# Side-chain replacements in a minibinder against a Bacillus DUF4429 protein

The target is a DUF4429 domain-containing protein from Bacillus.

Target sequence: MKSVKLVTGKLTVDNEKVTIKPNMINRLLGKRTIDIYFEDITKVDVRKPSLFTRGVISFKFTPRTGYKKGKIGLASQDNSLIFKKKHRKFIAEVVSTIGK

Starting binder sequence: MSKSQKFYVKAYFAIDSMTKEEFDYVTKQYFKFKKKLKKQGASKEELEQNEQLYQEVVEEYEDMLNQ

In silico complex, binder last:
Amino acid sequence: MKSVKLVTGKLTVDNEKVTIKPNMINRLLGKRTIDIYFEDITKVDVRKPSLFTRGVISFKFTPRTGYKKGKIGLASQDNSLIFKKKHRKFIAEVVSTIGK
Amino acid sequence: MSKSQKFYVKAYFAIDSMTKEEFDYVTKQYFKFKKKLKKQGASKEELEQNEQLYQEVVEEYEDMLNQ
Repeated sequence: MKSVKLVTGKLTVDNEKVTIKPNMINRLLGKRTIDIYFEDITKVDVRKPSLFTRGVISFKFTPRTGYKKGKIGLASQDNSLIFKKKHRKFIAEVVSTIGK
Repeated sequence: MSKSQKFYVKAYFAIDSMTKEEFDYVTKQYFKFKKKLKKQGASKEELEQNEQLYQEVVEEYEDMLNQ
């Protein structure tokens, strides 16, 4: 199990799922902690950090119960996190772990 | 959201264009909110939330300076 605090929340990765826990700012904006199991993930999108933008990791997945469709790939979605250049090694490890 | 919560949210999303003067104002407001909360007898949780929100803004400002 590995857990790293990113910009908009904490990303925890164990052997079967990721957990996204929003920071206090984003909790005030209505974001909730979610678990996404690897077997449900259909795609992991990564936008690399640049001079003017921070990185984004997004987990496209099939919802397990009760259908509620949200916007995919947007940093404001519960299934996305913003990260910085210093987090690149961890993000690469997460992508590698999911891709097994 | 409370007045202080709205203030921190606004500051957080303005960080990339924040000047030193604007950040100093955020710090000044933090101490003002903290003093007001203590005077009003705010709970431990309310004081901790005020501290955590401020620290999230501080971390983003410092990271912006080091990019």

Nothing here comes from the bench: all structures and effects on binding are computed predictions.

## Trial 1: Y12F/L53Y/E56L/E59Y

Y12F/L53Y/E56L/E59Y is predicted to be severely damaging relative to the starting design, which remains the incumbent. In the incumbent, binder E56 hydrogen-bonds to the backbone of target M24 and I25, which a leucine side chain cannot do. The variant also loses Y12's hydroxyl and the charge that pairs E59 with target K5, while enlarging L53 beside target M24, I25 and L28. It cannot be placed reliably on the target, so these possible causes are inferred from the old contacts.

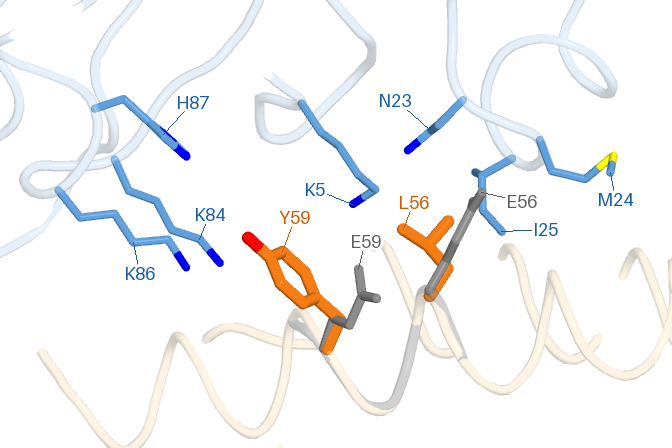
E59Y and E56L overlaid on the incumbent's pose, with old side chains gray, new ones orange and target residues, including K5, M24 and I25, blue. These views use one predicted model apiece and draw its polar contacts as dashes; a bond that most other predictions lack is treated as absent in the text.

## Trial 2: V9A/Y12Q/Q49N/E60K

Predicted affinity is lower with V9A/Y12Q/Q49N/E60K. Binder E60 forms salt bridges with target R54 and K84, so a lysine there probably meets repulsion. The other replacements shrink side chains that cover target I25 (binder V9 and Y12) and target M24 (binder Q49), though their new contacts are uncertain.

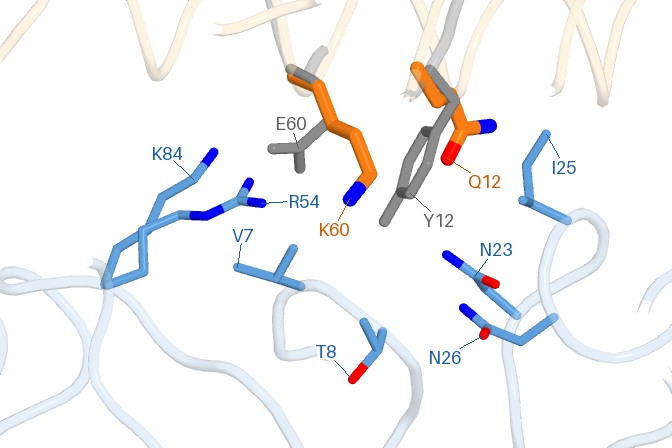
Y12Q and E60K overlaid on the incumbent's pose near target V7, N23, R54 and K84.

## Trial 3: V9L/Y12L/M18F/F23M

V9L/Y12L/M18F/F23M gives much lower predicted affinity and no dependable binding geometry. Binder Y12 hydrogen-bonds to target N23 and the backbone of target V7, and joins binder V9 against target I25. Leucine at position 12 offers neither the hydroxyl nor the flat ring. Binder M18 and F23 make no lasting target contact, so any effect from them is presumably indirect.

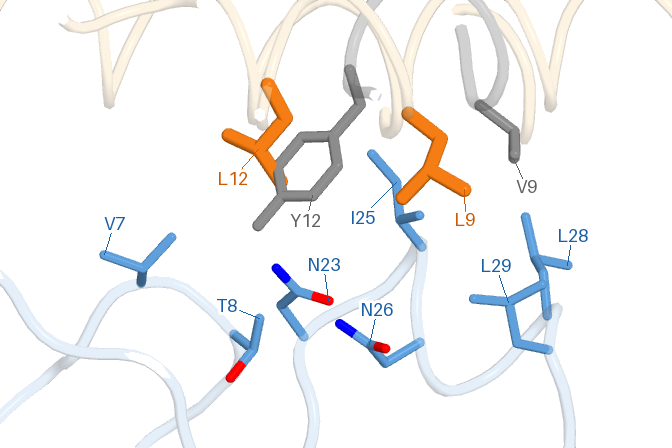
Y12L and V9L beside target V7, N23, I25 and L29.

## Trial 4: F13Y/L53K/E59P

F13Y/L53K/E59P is predicted to be very damaging. Binder L53 nestles among target M24, I25 and L28, a hydrophobic setting that should suit lysine poorly. Proline at binder position 59 gives up the salt bridge to target K5 and may distort the third helix. Binder F13 rests against target L29, but the modelled complex is too uncertain to show what tyrosine does there.

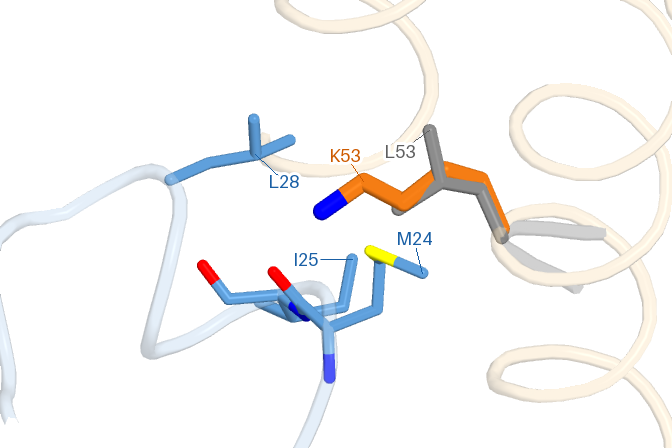
L53K superimposed on the incumbent's pose, with target M24, I25 and L28.

## Trial 5: V9W/Q49F/E60V

With V9W/Q49F/E60V, predicted affinity is far lower. Binder V9 and Q49 lie against target I25 and M24 respectively, and large aromatic rings may not fit there, even beside hydrophobic partners. Valine also cannot keep binder E60's salt bridges to target R54 and K84. No trustworthy placement emerges to separate crowding from lost charge.

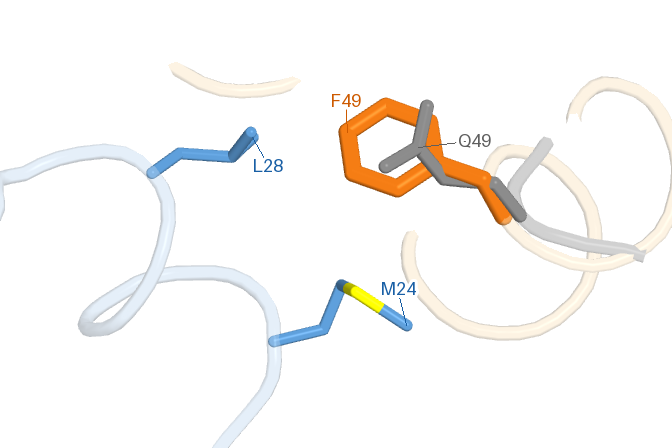
Q49F laid onto the incumbent's pose beside target M24 and L28.

## Trial 6: Y8K/Q52L/D63N

Y8K/Q52L/D63N is also predicted to be strongly damaging, and its binding mode is unresolved. Binder D63 pairs with target K84 and K86, and asparagine keeps roughly its shape without the charge. That loss is a plausible cause, although binder Q52's contact with target M24 and Y8's glancing contact with target I25 may matter too.

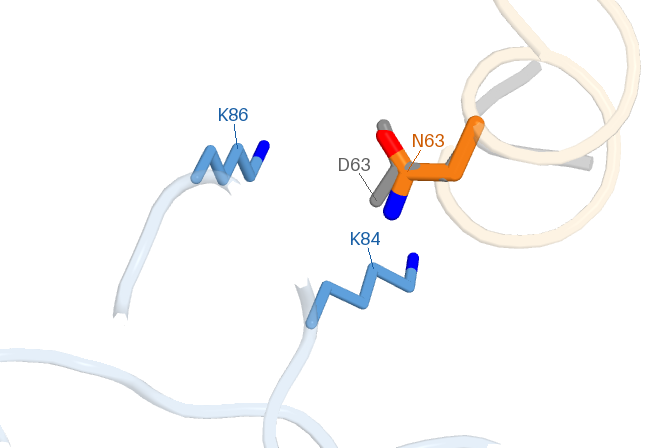
D63N overlaid on the incumbent's pose, with target K84 and K86.

## Trial 7: Y12R/Q52M/L53W/E56S

Predicted affinity drops steeply for Y12R/Q52M/L53W/E56S. All the original side chains meet the target's N23 to I25 stretch. The new arrangement is uncertain, but serine is probably too short to reach the backbone that binder E56 holds. Tryptophan may overfill L53's space, and arginine could bring charge against target I25.

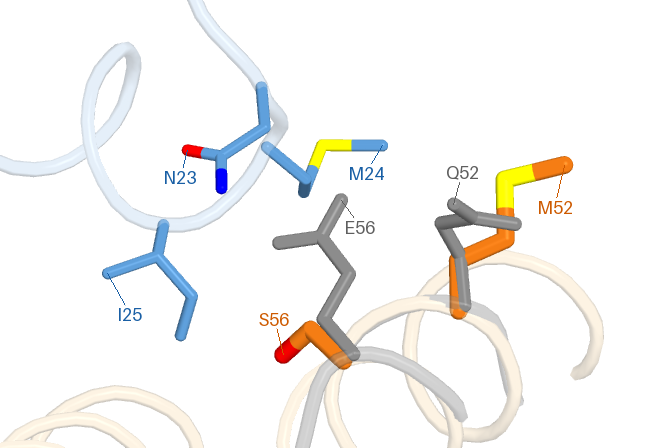
Q52M and E56S set on the incumbent's pose near target N23, M24 and I25.

## Trial 8: F31K/K36I/Q52D/D63E

F31K/K36I/Q52D/D63E is predicted to be damaging, with no clear docked position. Q52D puts a short, charged side chain where glutamine meets target M24. D63E keeps its charge, but the extra length could alter pairing with target K84 and K86. Binder F31 and K36 lack steady target contacts, so replacing them might act through the fold.

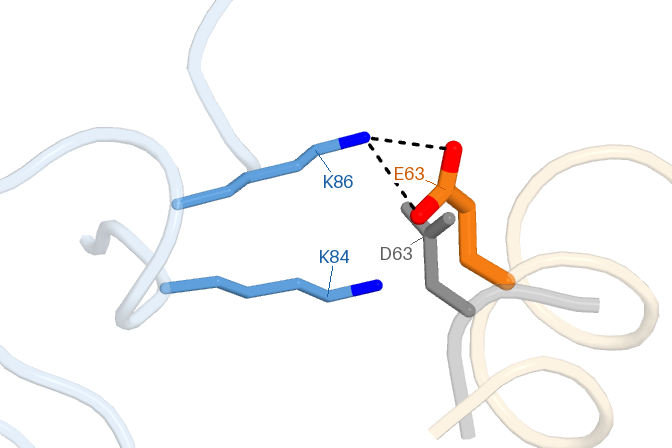
D63E alongside target K84 and K86.

## Trial 9: Y8V/Q49E/E59W/D63I

For Y8V/Q49E/E59W/D63I, predicted affinity is lower. Hydrophobic side chains take the place of binder E59, which pairs with target K5, and binder D63, which pairs with target K84 and K86. Meanwhile, Q49E adds charge near target M24 and Y8V removes a ring that grazes target I25. Poorer charge matching is a reasonable guess, as the new contacts cannot be assigned.

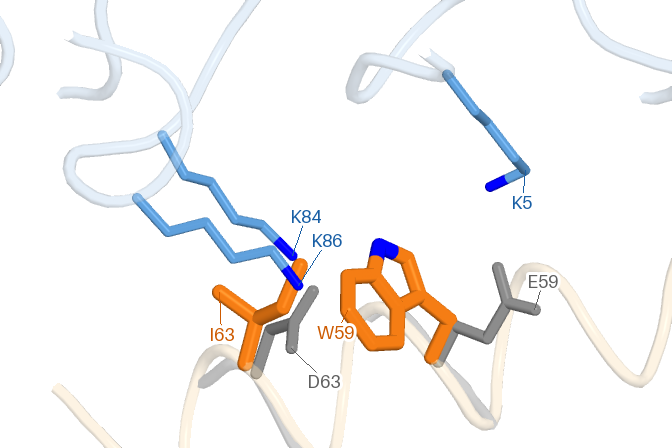
E59W and D63I superimposed on the incumbent's pose, with target K5, K84 and K86.

## Trial 10: V9L/Y12L/D63Q

V9L/Y12L/D63Q is predicted to be heavily damaging and finds no convincing position on the target. The leucine pair from trial 3 returns, now with loss of the charge facing target K84 and K86. The repeat casts suspicion on these leucines near target I25 without isolating either.

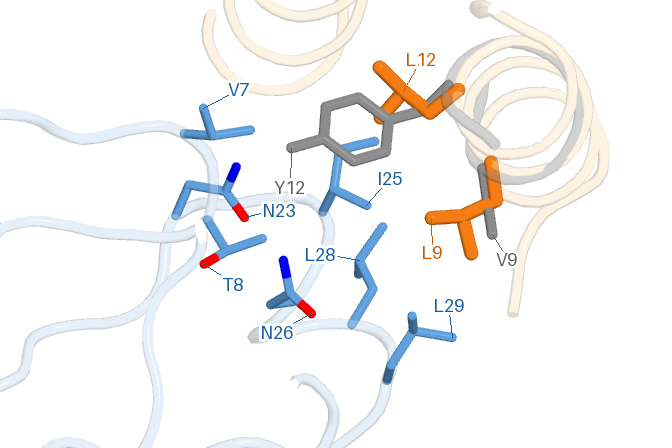
Y12L and V9L laid onto the incumbent's pose near target V7, N23 and I25.

## Trial 11: K3F/S4F/Y12L/Q52D

Predicted affinity is much lower with K3F/S4F/Y12L/Q52D, so the starting design is still the incumbent. Losing binder Y12's ring beside target I25 and placing aspartate beside target M24 are again plausible causes, though the variant's geometry is unreliable. Binder K3 and S4 have no regular target partners, so contacts say little about their part.

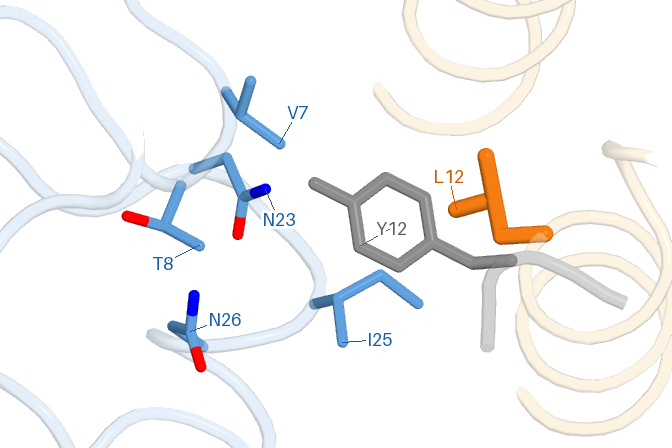
Y12L among target V7, T8, N23, I25 and N26.

## Trial 12: Y12F/F13Y/K35E

Y12F/F13Y/K35E is predicted to be highly advantageous, and all three replacements carry forward into the new incumbent. In effect, a hydroxyl moves one position along the binder's first helix. F12 gives up tyrosine's hydrogen bonds and lies against the hydrophobic target residues V7 and I25. Y13 trades phenylalanine's contact with target L29 for contact with target T8 and a hydrogen bond to target N26. Binder V9 now reaches target L29, so that leucine keeps a partner.

Binder position 35 makes no steady target contact before or after, making the aromatic pair the likelier explanation, although nothing isolates it. Y12F and F13Y appear separately in trials 1 and 4. They may need each other, or their companions there may have masked a benefit.

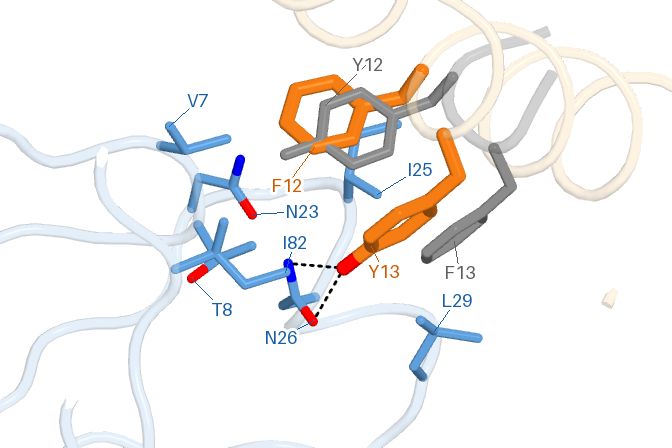
Y12F and F13Y with target V7, T8, I25, N26 and L29.

## Trial 13: F12Y/L53M/Q67S

Against the new incumbent, F12Y/L53M/Q67S has far lower predicted affinity and an uncertain placement. Restoring the hydroxyl may disturb F12's fit against target V7 and I25 now that binder Y13 is present. Flexible methionine may also fit target M24, I25 and L28 less well than leucine does. Binder Q67 only brushes target K84, making it a weaker suspect.

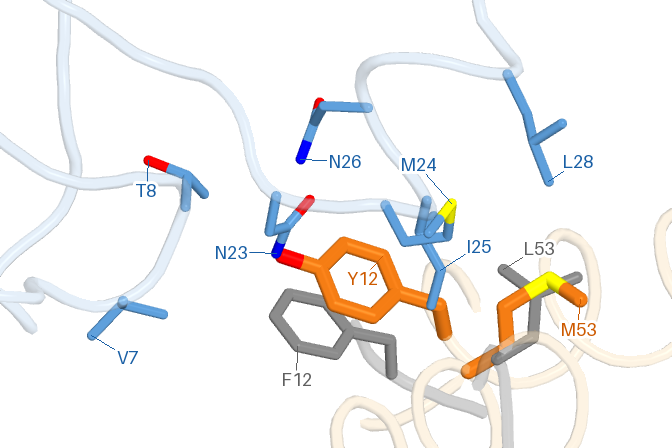
F12Y and L53M near target V7, M24, I25 and L28.

## Trial 14: Y8F/F12H/Y13W/D16S

Y8F/F12H/Y13W/D16S is predicted to be severely damaging. Only the incumbent's contacts are dependable, and they suggest that aromatic rings are not interchangeable here. Histidine is a more polar partner for target V7 and I25, and tryptophan is unlikely to reproduce Y13's hydrogen bond to target N26. Serine also forfeits binder D16's salt bridge with target R54, while Y8F alters a marginal contact with target I25.

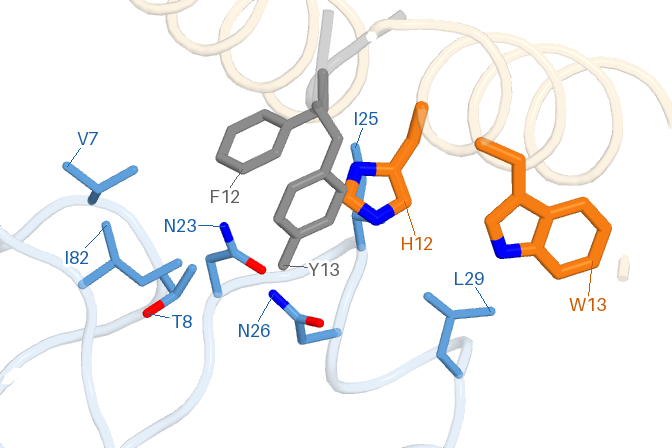
F12H and Y13W beside target V7, T8, I25 and N26.

## Trial 15: Y13R/E56A/E60D/Q67R

Predicted affinity is sharply lower for Y13R/E56A/E60D/Q67R, whose complex is poorly defined. Alanine removes binder E56's hydrogen bonds to the target backbone, and Y13R discards the ring beside target T8 and N26. E60D shortens an acid paired with target K84, while Q67R adds positive charge near that lysine. Any of these could contribute.

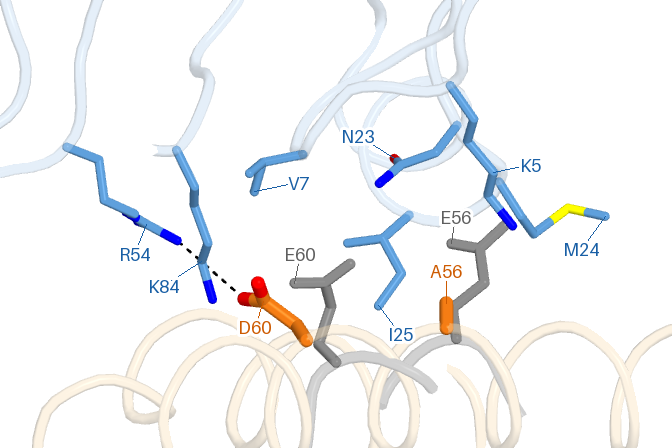
E56A and E60D with target N23, M24, I25, R54 and K84.

## Trial 16: I15V/E22D/K36E/M64K

Predicted affinity is higher with I15V/E22D/K36E/M64K, which becomes the incumbent. Binder I15 and M64 only skim target R54 and K84 respectively, and none of the new side chains contacts the target consistently. Their contacts therefore do not explain the gain, which might reflect subtle changes in helix packing or surface charge.

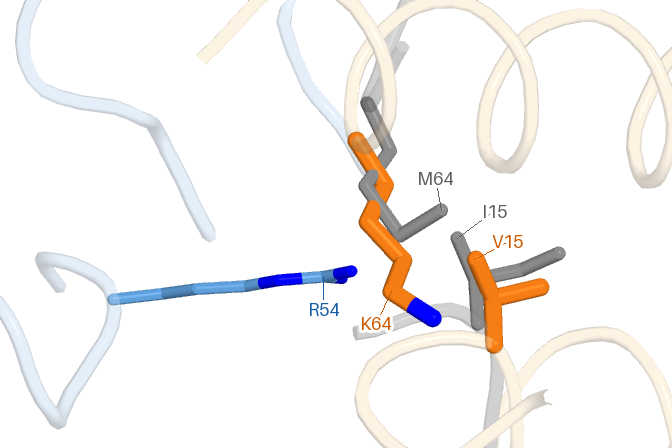
I15V and M64K shown with target R54.

## The resulting design

The best design overall carries Y12F/F13Y/K35E from trial 12 and I15V/E22D/K36E/M64K from trial 16. Its interface is modelled with confidence, and its predicted affinity is far higher than that of the starting design.

Final binder sequence: MSKSQKFYVKAFYAVDSMTKEDFDYVTKQYFKFKEELKKQGASKEELEQNEQLYQEVVEEYEDKLNQ

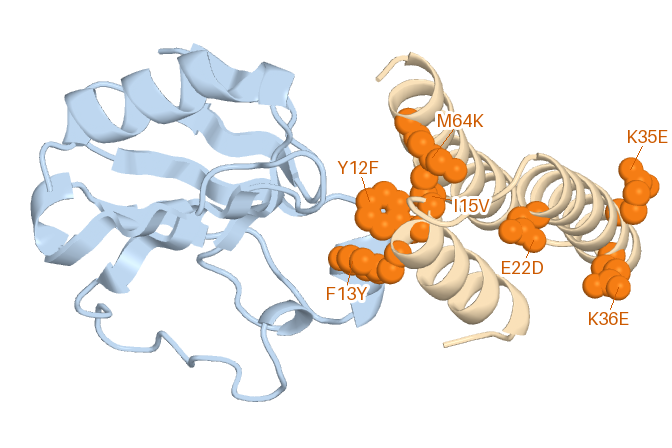
The whole final complex, with the target pale blue, the binder pale orange and side chains that differ from the start as orange spheres.

## What this target wants from a binder

The predictions favor hydrophobic cover for target M24, I25, L28 and L29. Modestly sized aliphatic side chains at binder V9 and L53 supply it, helped by binder M1, Q5, Q49 and Q52. Beside them, the favored aromatic pair is phenylalanine at binder position 12, against target V7 and I25, and tyrosine at 13, hydrogen-bonded to target N26.

The predictions also favor acids around that patch. Binder E56 hydrogen-bonds to target N23 and the backbone of target M24 and I25. Binder D16 pairs with target R54, E59 with target K5, E60 with target R54 and K84, and D63 with target K84 and K86.

Since every trial combines replacements, the cautions for individual binder positions are inferences. The predictions argue against neutralizing or reversing those acids, adding bulk at 9 or 53, putting charge at 53, losing the ring at 12, or placing proline within the third helix.